The target was the FMN reductase (NADH) RutF from Alphaproteobacteria: MAGGAPTHTLDLMDATTTELSTAQEFRDAMACIPMAVHVVATDGPSGRSGLTASAVASVTDTPPTLLVCVNHSSRSNAILKGNGVLTVNALRADQHTLAERFAGRAGGKDGDRFSEGGWTVLATGAPVLASGLCTFDCRIVEMVEVGTHTVMFAEVVAIRRGSPADGLVYKDRRYGVAPHQPE

The starting nanobody, numbered sequentially along its chain, was: QVQLVESGGGSVQAGGSLRLSCAASGRTSDIYSMAWFRQAPGKERENVAVIIVSDGSTYYAESVKGRFTISRDNAKNTVYLQMNSLKPEDTAVYYCAALQKISLGPGMVRYRFYWGQGTQVTVSS

Modelled complex:
Amino acid sequence: MAGGAPTHTLDLMDATTTELSTAQEFRDAMACIPMAVHVVATDGPSGRSGLTASAVASVTDTPPTLLVCVNHSSRSNAILKGNGVLTVNALRADQHTLAERFAGRAGGKDGDRFSEGGWTVLATGAPVLASGLCTFDCRIVEMVEVGTHTVMFAEVVAIRRGSPADGLVYKDRRYGVAPHQPE
Amino acid sequence: QVQLVESGGGSVQAGGSLRLSCAASGRTSDIYSMAWFRQAPGKERENVAVIIVSDGSTYYAESVKGRFTISRDNAKNTVYLQMNSLKPEDTAVYYCAALQKISLGPGMVRYRFYWGQGTQVTVSS
Repeated sequence: MAGGAPTHTLDLMDATTTELSTAQEFRDAMACIPMAVHVVATDGPSGRSGLTASAVASVTDTPPTLLVCVNHSSRSNAILKGNGVLTVNALRADQHTLAERFAGRAGGKDGDRFSEGGWTVLATGAPVLASGLCTFDCRIVEMVEVGTHTVMFAEVVAIRRGSPADGLVYKDRRYGVAPHQPE
Repeated sequence: QVQLVESGGGSVQAGGSLRLSCAASGRTSDIYSMAWFRQAPGKERENVAVIIVSDGSTYYAESVKGRFTISRDNAKNTVYLQMNSLKPEDTAVYYCAALQKISLGPGMVRYRFYWGQGTQVTVSS
């Protein structure tokens, strides 16, 4: 079970150096790809939690299903597993501060990441961002742990669409804008 | 691989109590956690209570804290939901769920939810 970064030991230099180089090369290459930015959120018996995520993909529409990849080091990982529900909230370009709050980089001075942004619910009880591009409200149906991450397959049970707006992206380790393309 | 059968549903007046049971069979040694979900008419399932098999830890949705208690019989793969101080808002089909955790090989673990057929709870005002 892969659970984290290589440990610090004096005698693992060659193996550690090779693994870090390969992993670093992978991360550097992935950083070039423009990725949509989401907040993945959950609430239920295990508590309310959320994280900023770009590793979201549509899987199939029969039935509507997406996947989310969540790092084992994230506090949200165990909470998501316990609750069994999640929302995927796609962010507008002007919501990068919210993205930083849920990534932990801004710190969140109140300690509650959900105090900003405006949150409601749809069907599962998982937090829905009222002002985002869109939200998929989901029940987790299966999860697979691979290396440092859990891939969560989530069936969509409700959808909220917001007003058209520019989308938030992450590319070259910086936030950017995907402009709205009117019909 | 895991079969779940709920029982104990029924009708009760507001303020009353009911106790639901869920018997698990099949590959029960791989169960990581068990939970109760409920589905009110026109809504989707919501998770209301969870018990972790390994250490007996329990967790509750805010809407049921202090009123509902999840527990597990150590000798019988059976989980219970004691529901006290019932309200009309608790009216729903209650589903037992089990989260199975199994190894698929080195460095790969799968979690899968299994569900019972549900038992109706109706709370009249």

All structures here were predicted, and the binding outcomes were computed from their interfaces rather than measured.

The first variant combined R110M and Y111H in the binder's CDR3, and predicted affinity decreased sharply against its parent, the starting design. R110 had formed a salt bridge with target E142. Y111 had rested against target K81, M143 and E145, hydrogen bonding to E145 and pairing its backbone with that of M143. The variant could not be placed reliably, perhaps because a charge and some aromatic surface went together.

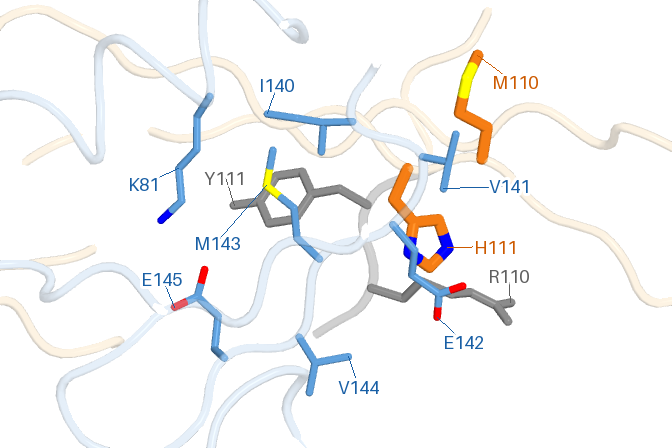
Y111H and R110M near target K81, E142, M143 and E145, with old side chains gray, new ones orange and target residues blue. Here and below, any dashes link polar atoms that lie close in one sampled model; the description keeps to bonds found in a majority of the models.

Y59N, R110K and Y111D also brought a large decrease in predicted affinity. Y59, in CDR2, had lain against target P45, a typical pairing of an aromatic ring with proline. No dependable binding mode remained. Lysine kept the charge at 110, but aspartate at 111 would have put an acid beside target E145.

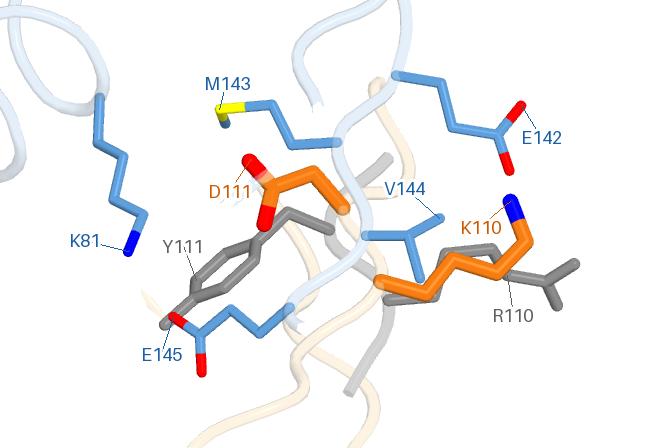
Y111D and R110K overlaid on the parent's pose, near target K81, E142, M143 and E145.

With L99T and F113Q, predicted affinity fell steeply. These CDR3 residues had supplied nonpolar contacts, L99 to target M143 and F113 to target G84 and I140. Polar replacements probably covered that surface poorly, and the binder's position became uncertain.

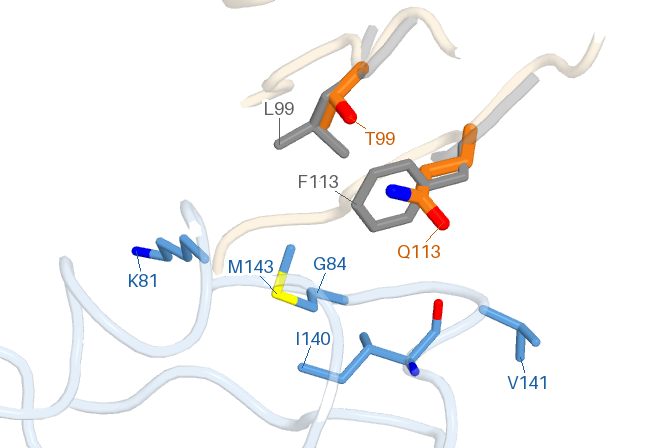
F113Q and L99T superimposed on the parent's pose, beside target G84, I140 and M143.

Pairing I52M in CDR2 with G105P in CDR3 increased predicted affinity. Neither position contacted the target consistently, before or after, but binder F113 gained a backbone hydrogen bond with target V141. Proline may have stiffened CDR3 in a useful shape, although its effect could not be separated from that of the methionine. This variant became the parent.

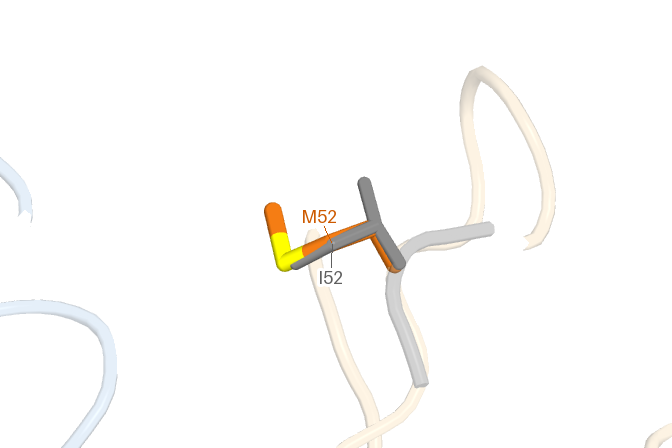
I52M, with no target residue near enough to be drawn.

Against the new parent, Y59L, V109S and Y111W lowered predicted affinity greatly. V109 had leaned on target E145 and shared a backbone hydrogen bond with it, next to the Y111 site. Serine favors an extended backbone less than valine does, which may have mattered, but two tyrosines changed too and the complex was too uncertain to interpret.

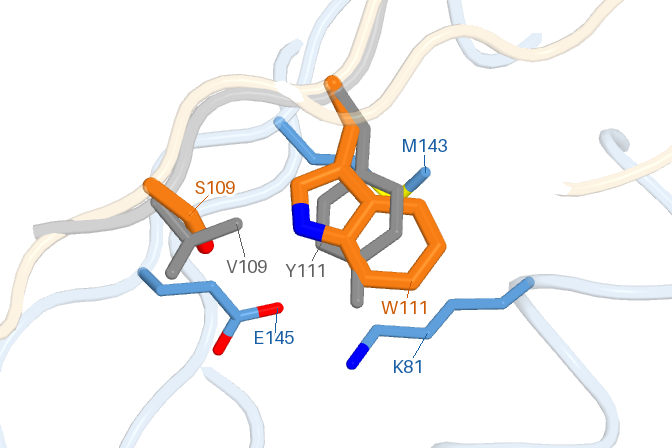
Y111W and V109S with target K81, M143 and E145.

L99Y, R110K and F113K produced another large drop in predicted affinity. In this parent F113 touched target G84, I140 and V141, while R110 lay against target E142 without its earlier salt bridge. The variant had no convincing placement, possibly because lysine at 113 brought a charge to a largely nonpolar patch.

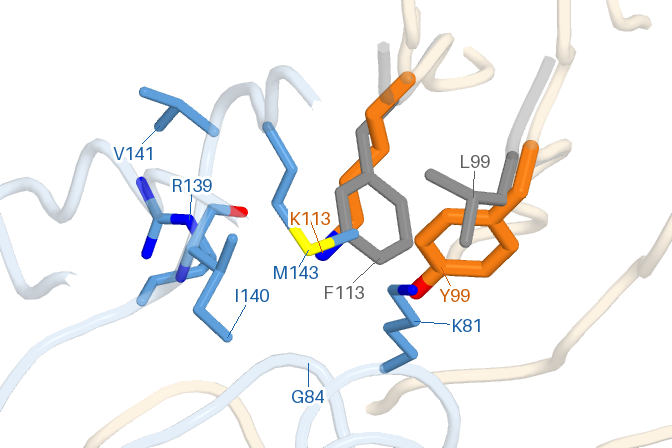
F113K and L99Y overlaid on the parent's pose, near target G84, I140, V141 and M143.

When Y59K was combined with F113L, predicted affinity decreased markedly. The rings that had met target P45 and I140 were both gone, and no clear interface emerged. Leucine preserved hydrophobicity at 113, so either that was insufficient or the lysine at 59 was damaging in itself.

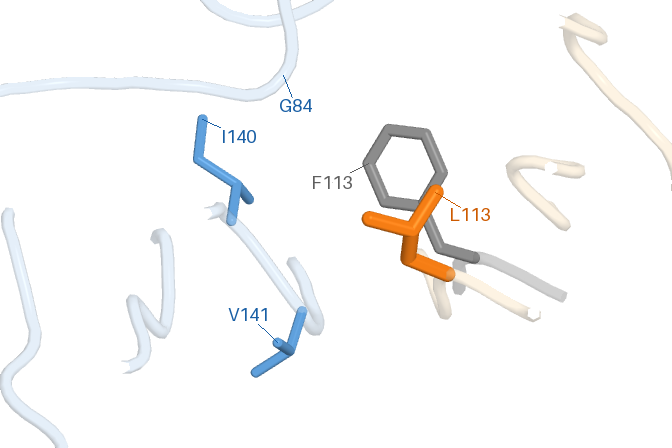
F113L beside target G84, I140 and V141.

Y59I with L99Y likewise cut predicted affinity heavily. The parent's contacts here were with target P45 and M143, respectively, and the variant's could not be established. Isoleucine lacks a flat face to offer the proline, and tyrosine may have been too bulky beside the methionine.

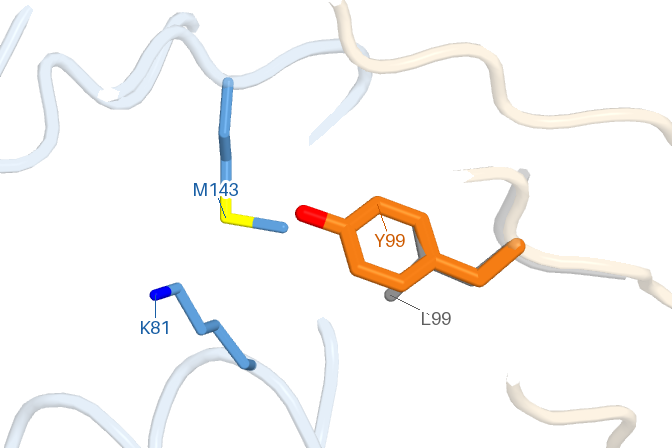
L99Y superimposed on the parent's pose, with target K81 and M143.

The next variant carried L99Y, G107V and R112H, and its predicted affinity was far below the parent's. R112 had made a salt bridge with target E142, which a shorter, mostly neutral histidine would struggle to keep. G107 had no persistent target contact. With the docking unresolved and L99 also changed, the cause remained open.

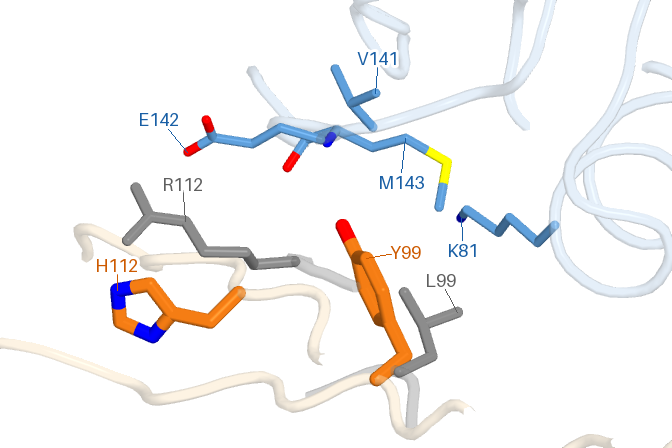
L99Y and R112H placed on the parent's pose, near target E142 and M143.

G107V and R112Y, with L99 left intact, still decreased predicted affinity sharply. Tyrosine could not replace the charge pairing with target E142, and valine may have restricted a loop conformation open to glycine. Either could explain why the binder found no definite orientation.

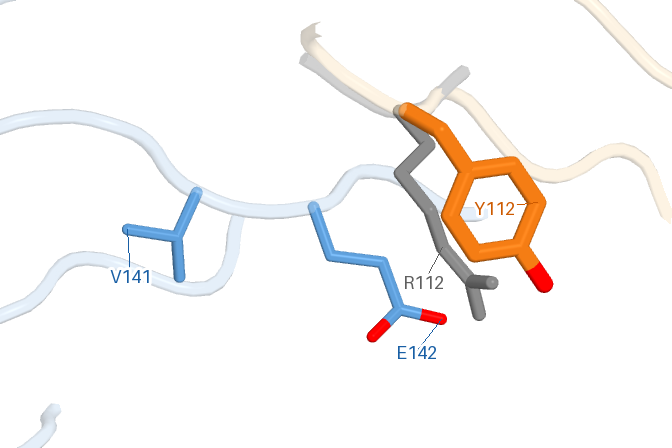
R112Y next to target V141 and E142.

Y111R and R112D sent predicted affinity far down. The aromatic ring against target M143 was removed, and the basic partner of target E142 became an acid. Repulsion was a plausible contributor, though there was no trustworthy model in which to see it.

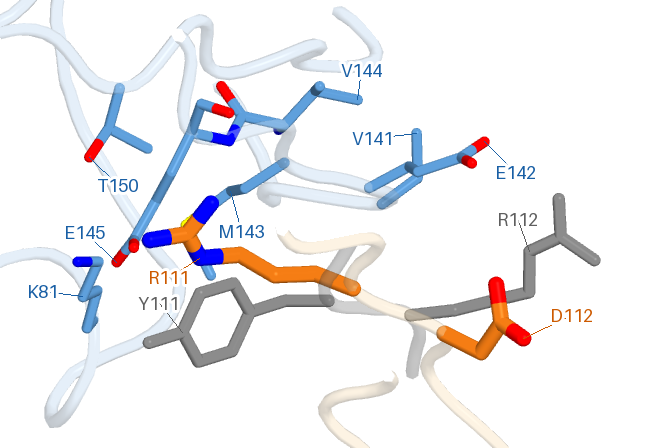
Y111R and R112D overlaid on the parent's pose, with target K81, E142, M143 and E145.

After Y59T, Y111G and F113D, the decrease in predicted affinity was again large. This combination stripped the aromatic side chains from the contacts with target P45, M143 and I140 at once, probably leaving too little packing to define a binding mode.

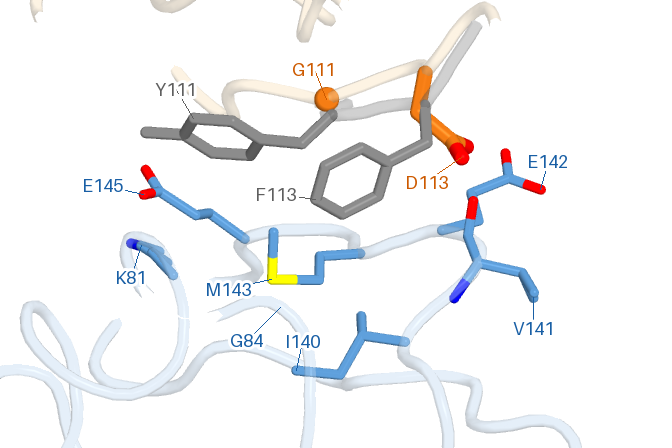
Y111G and F113D superimposed on the parent's pose, near target K81, G84, I140 and M143.

Y59H and F113H reduced predicted affinity severely. Histidine retained a ring at the positions that had faced target P45 and I140, yet the complex could not be modelled with confidence. A small, polar ring was apparently inadequate at one site or both.

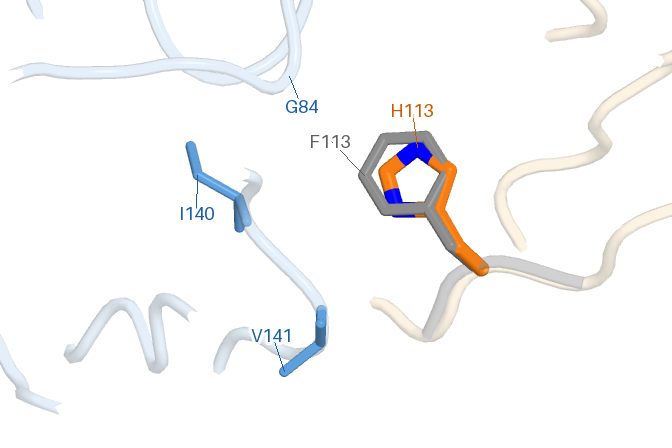
F113H placed on the parent's pose, beside target G84, I140 and V141.

R110I, Y111F and F113W left predicted affinity essentially unchanged. I110 still touched target E142. F111 kept the packing against target K81, M143 and E145 and the backbone bond to M143, losing only the hydrogen bond to E145, which suggested that the ring mattered more than its hydroxyl. W113 stayed against target V141 but gave up the packing on G84 and I140, and hydrogen bonded to the backbone of I140 instead of V141. Binder W115 also lost contact with target R139. Gains and losses may have cancelled, and the parent was retained.

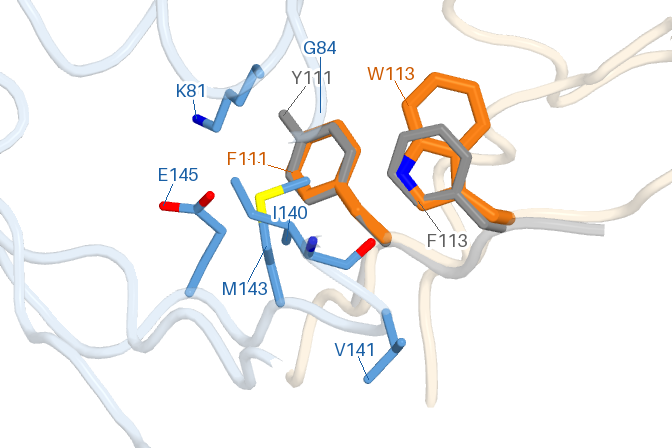
Y111F and F113W among target K81, G84, I140, V141, M143 and E145.

With V50M, G107H and R110K, predicted affinity decreased greatly. V50, in CDR2, had sat against target P45, where a longer methionine might have crowded the contact, though the variant gave no reliable geometry. Every variant containing K110 fared badly, but each had also altered another contact residue, so the lysine could not be singled out.

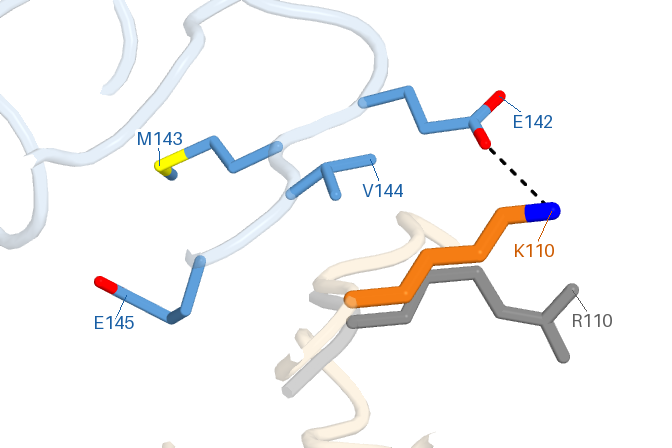
R110K alongside target E142, M143, V144 and E145.

V109I and Y111W caused a large decrease in predicted affinity. Here the binder stayed in place: I109 kept its packing and backbone bond with target E145, W111 reproduced the tyrosine's contacts, and R110 even regained its salt bridge with target E142. The contacts did not account for the loss.

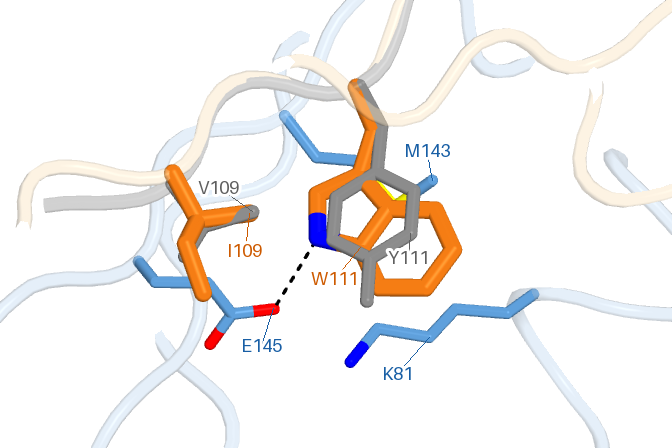
Y111W and V109I near target K81, M143 and E145.

M34N, Q100L and R110I together raised predicted affinity. Positions 34, in CDR1, and 100, in CDR3, had no lasting target contact in either form, and I110 lay against target E142 as the arginine had. The hydrogen bonds from binder Y111 to target E145 and from binder F113 to target V141 both disappeared, so the gain was not a matter of added contacts. Isoleucine may have suited the extended backbone, or the other substitutions may have reshaped the loops. All three were carried forward into the new parent.

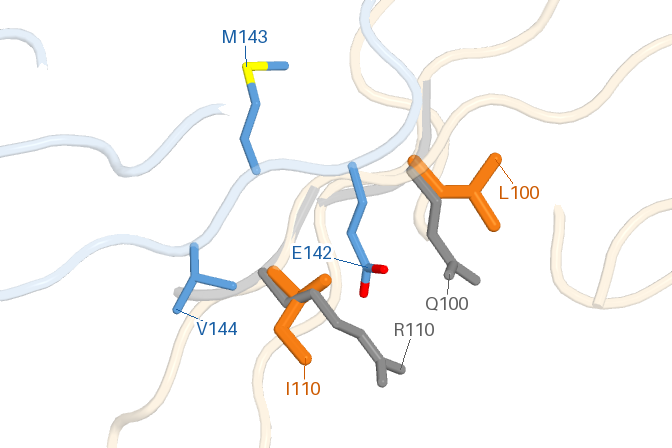
R110I and Q100L with target E142, M143 and V144.

On that background, V109T, I110R and F113Y decreased predicted affinity. T109 preserved the contacts with target E145, and Y113 those with target G84 and I140. R110 restored the salt bridge to target E142, and Y111 recovered its hydrogen bond to target E145. The cost of partly burying new hydroxyl groups may have outweighed these polar interactions, or the isoleucine itself may have been missed. The parent was kept.

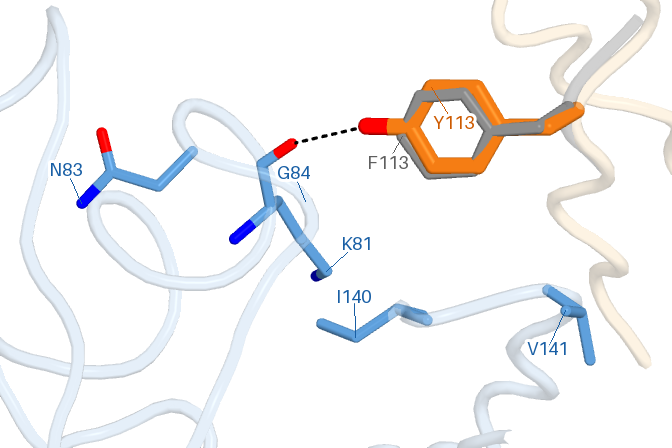
F113Y near target K81, N83, G84, I140 and V141.

The best design overall therefore carried M34N, I52M, Q100L, G105P and R110I. Its interface was modelled with confidence, and its predicted affinity was far above that of the starting nanobody. Its sequence was: QVQLVESGGGSVQAGGSLRLSCAASGRTSDIYSNAWFRQAPGKERENVAVIMVSDGSTYYAESVKGRFTISRDNAKNTVYLQMNSLKPEDTAVYYCAALLKISLPPGMVIYRFYWGQGTQVTVSS

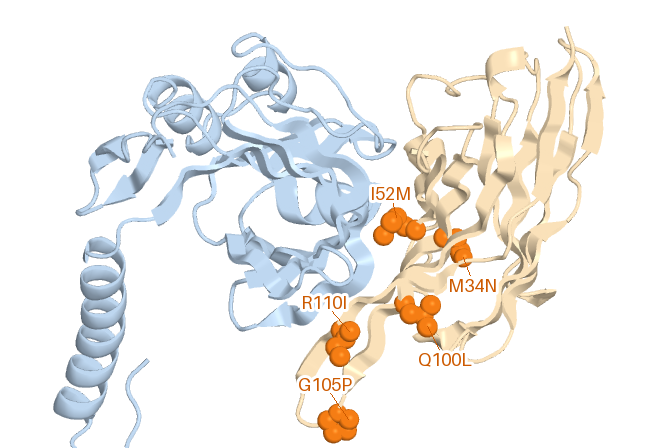
The whole final complex, with the target pale blue, the binder pale orange and the side chains that differ from the start shown as orange spheres.

Taken together, the predictions favored a binder whose CDR3 ran along the target strand from I140 to E145, with backbone hydrogen bonds from binder V109 to target E145 and from binder Y111 to target M143. On the binder, the preferred side chains were valine at 109, tyrosine or possibly phenylalanine at 111, and phenylalanine at 113, where tryptophan was tolerated in one combination. Leucine at 99 covered target M143, and arginine at 112 paired with target E142. Position 110 needed no charge and did well as isoleucine. Beside the strand, binder V50 and Y59 packed against target P45, with Y59 also reaching S46. Two untested framework residues completed the site: binder N47 bonded to the backbone of target G82 and N83, and binder E44 formed a salt bridge with target R139.

The predictions disfavored combinations that put small, polar or charged residues at binder 111 or 113, introduced tryptophan at 111, or replaced Y59, L99, G107 or R112. Because substitutions always came in groups, these preferences for individual positions remained inferences. Extra hydrogen bonds and salt bridges were a poor guide by themselves. Predicted affinity increased when the aromatic contacts and R112 were preserved and most of the changes lay in CDR positions away from direct contact.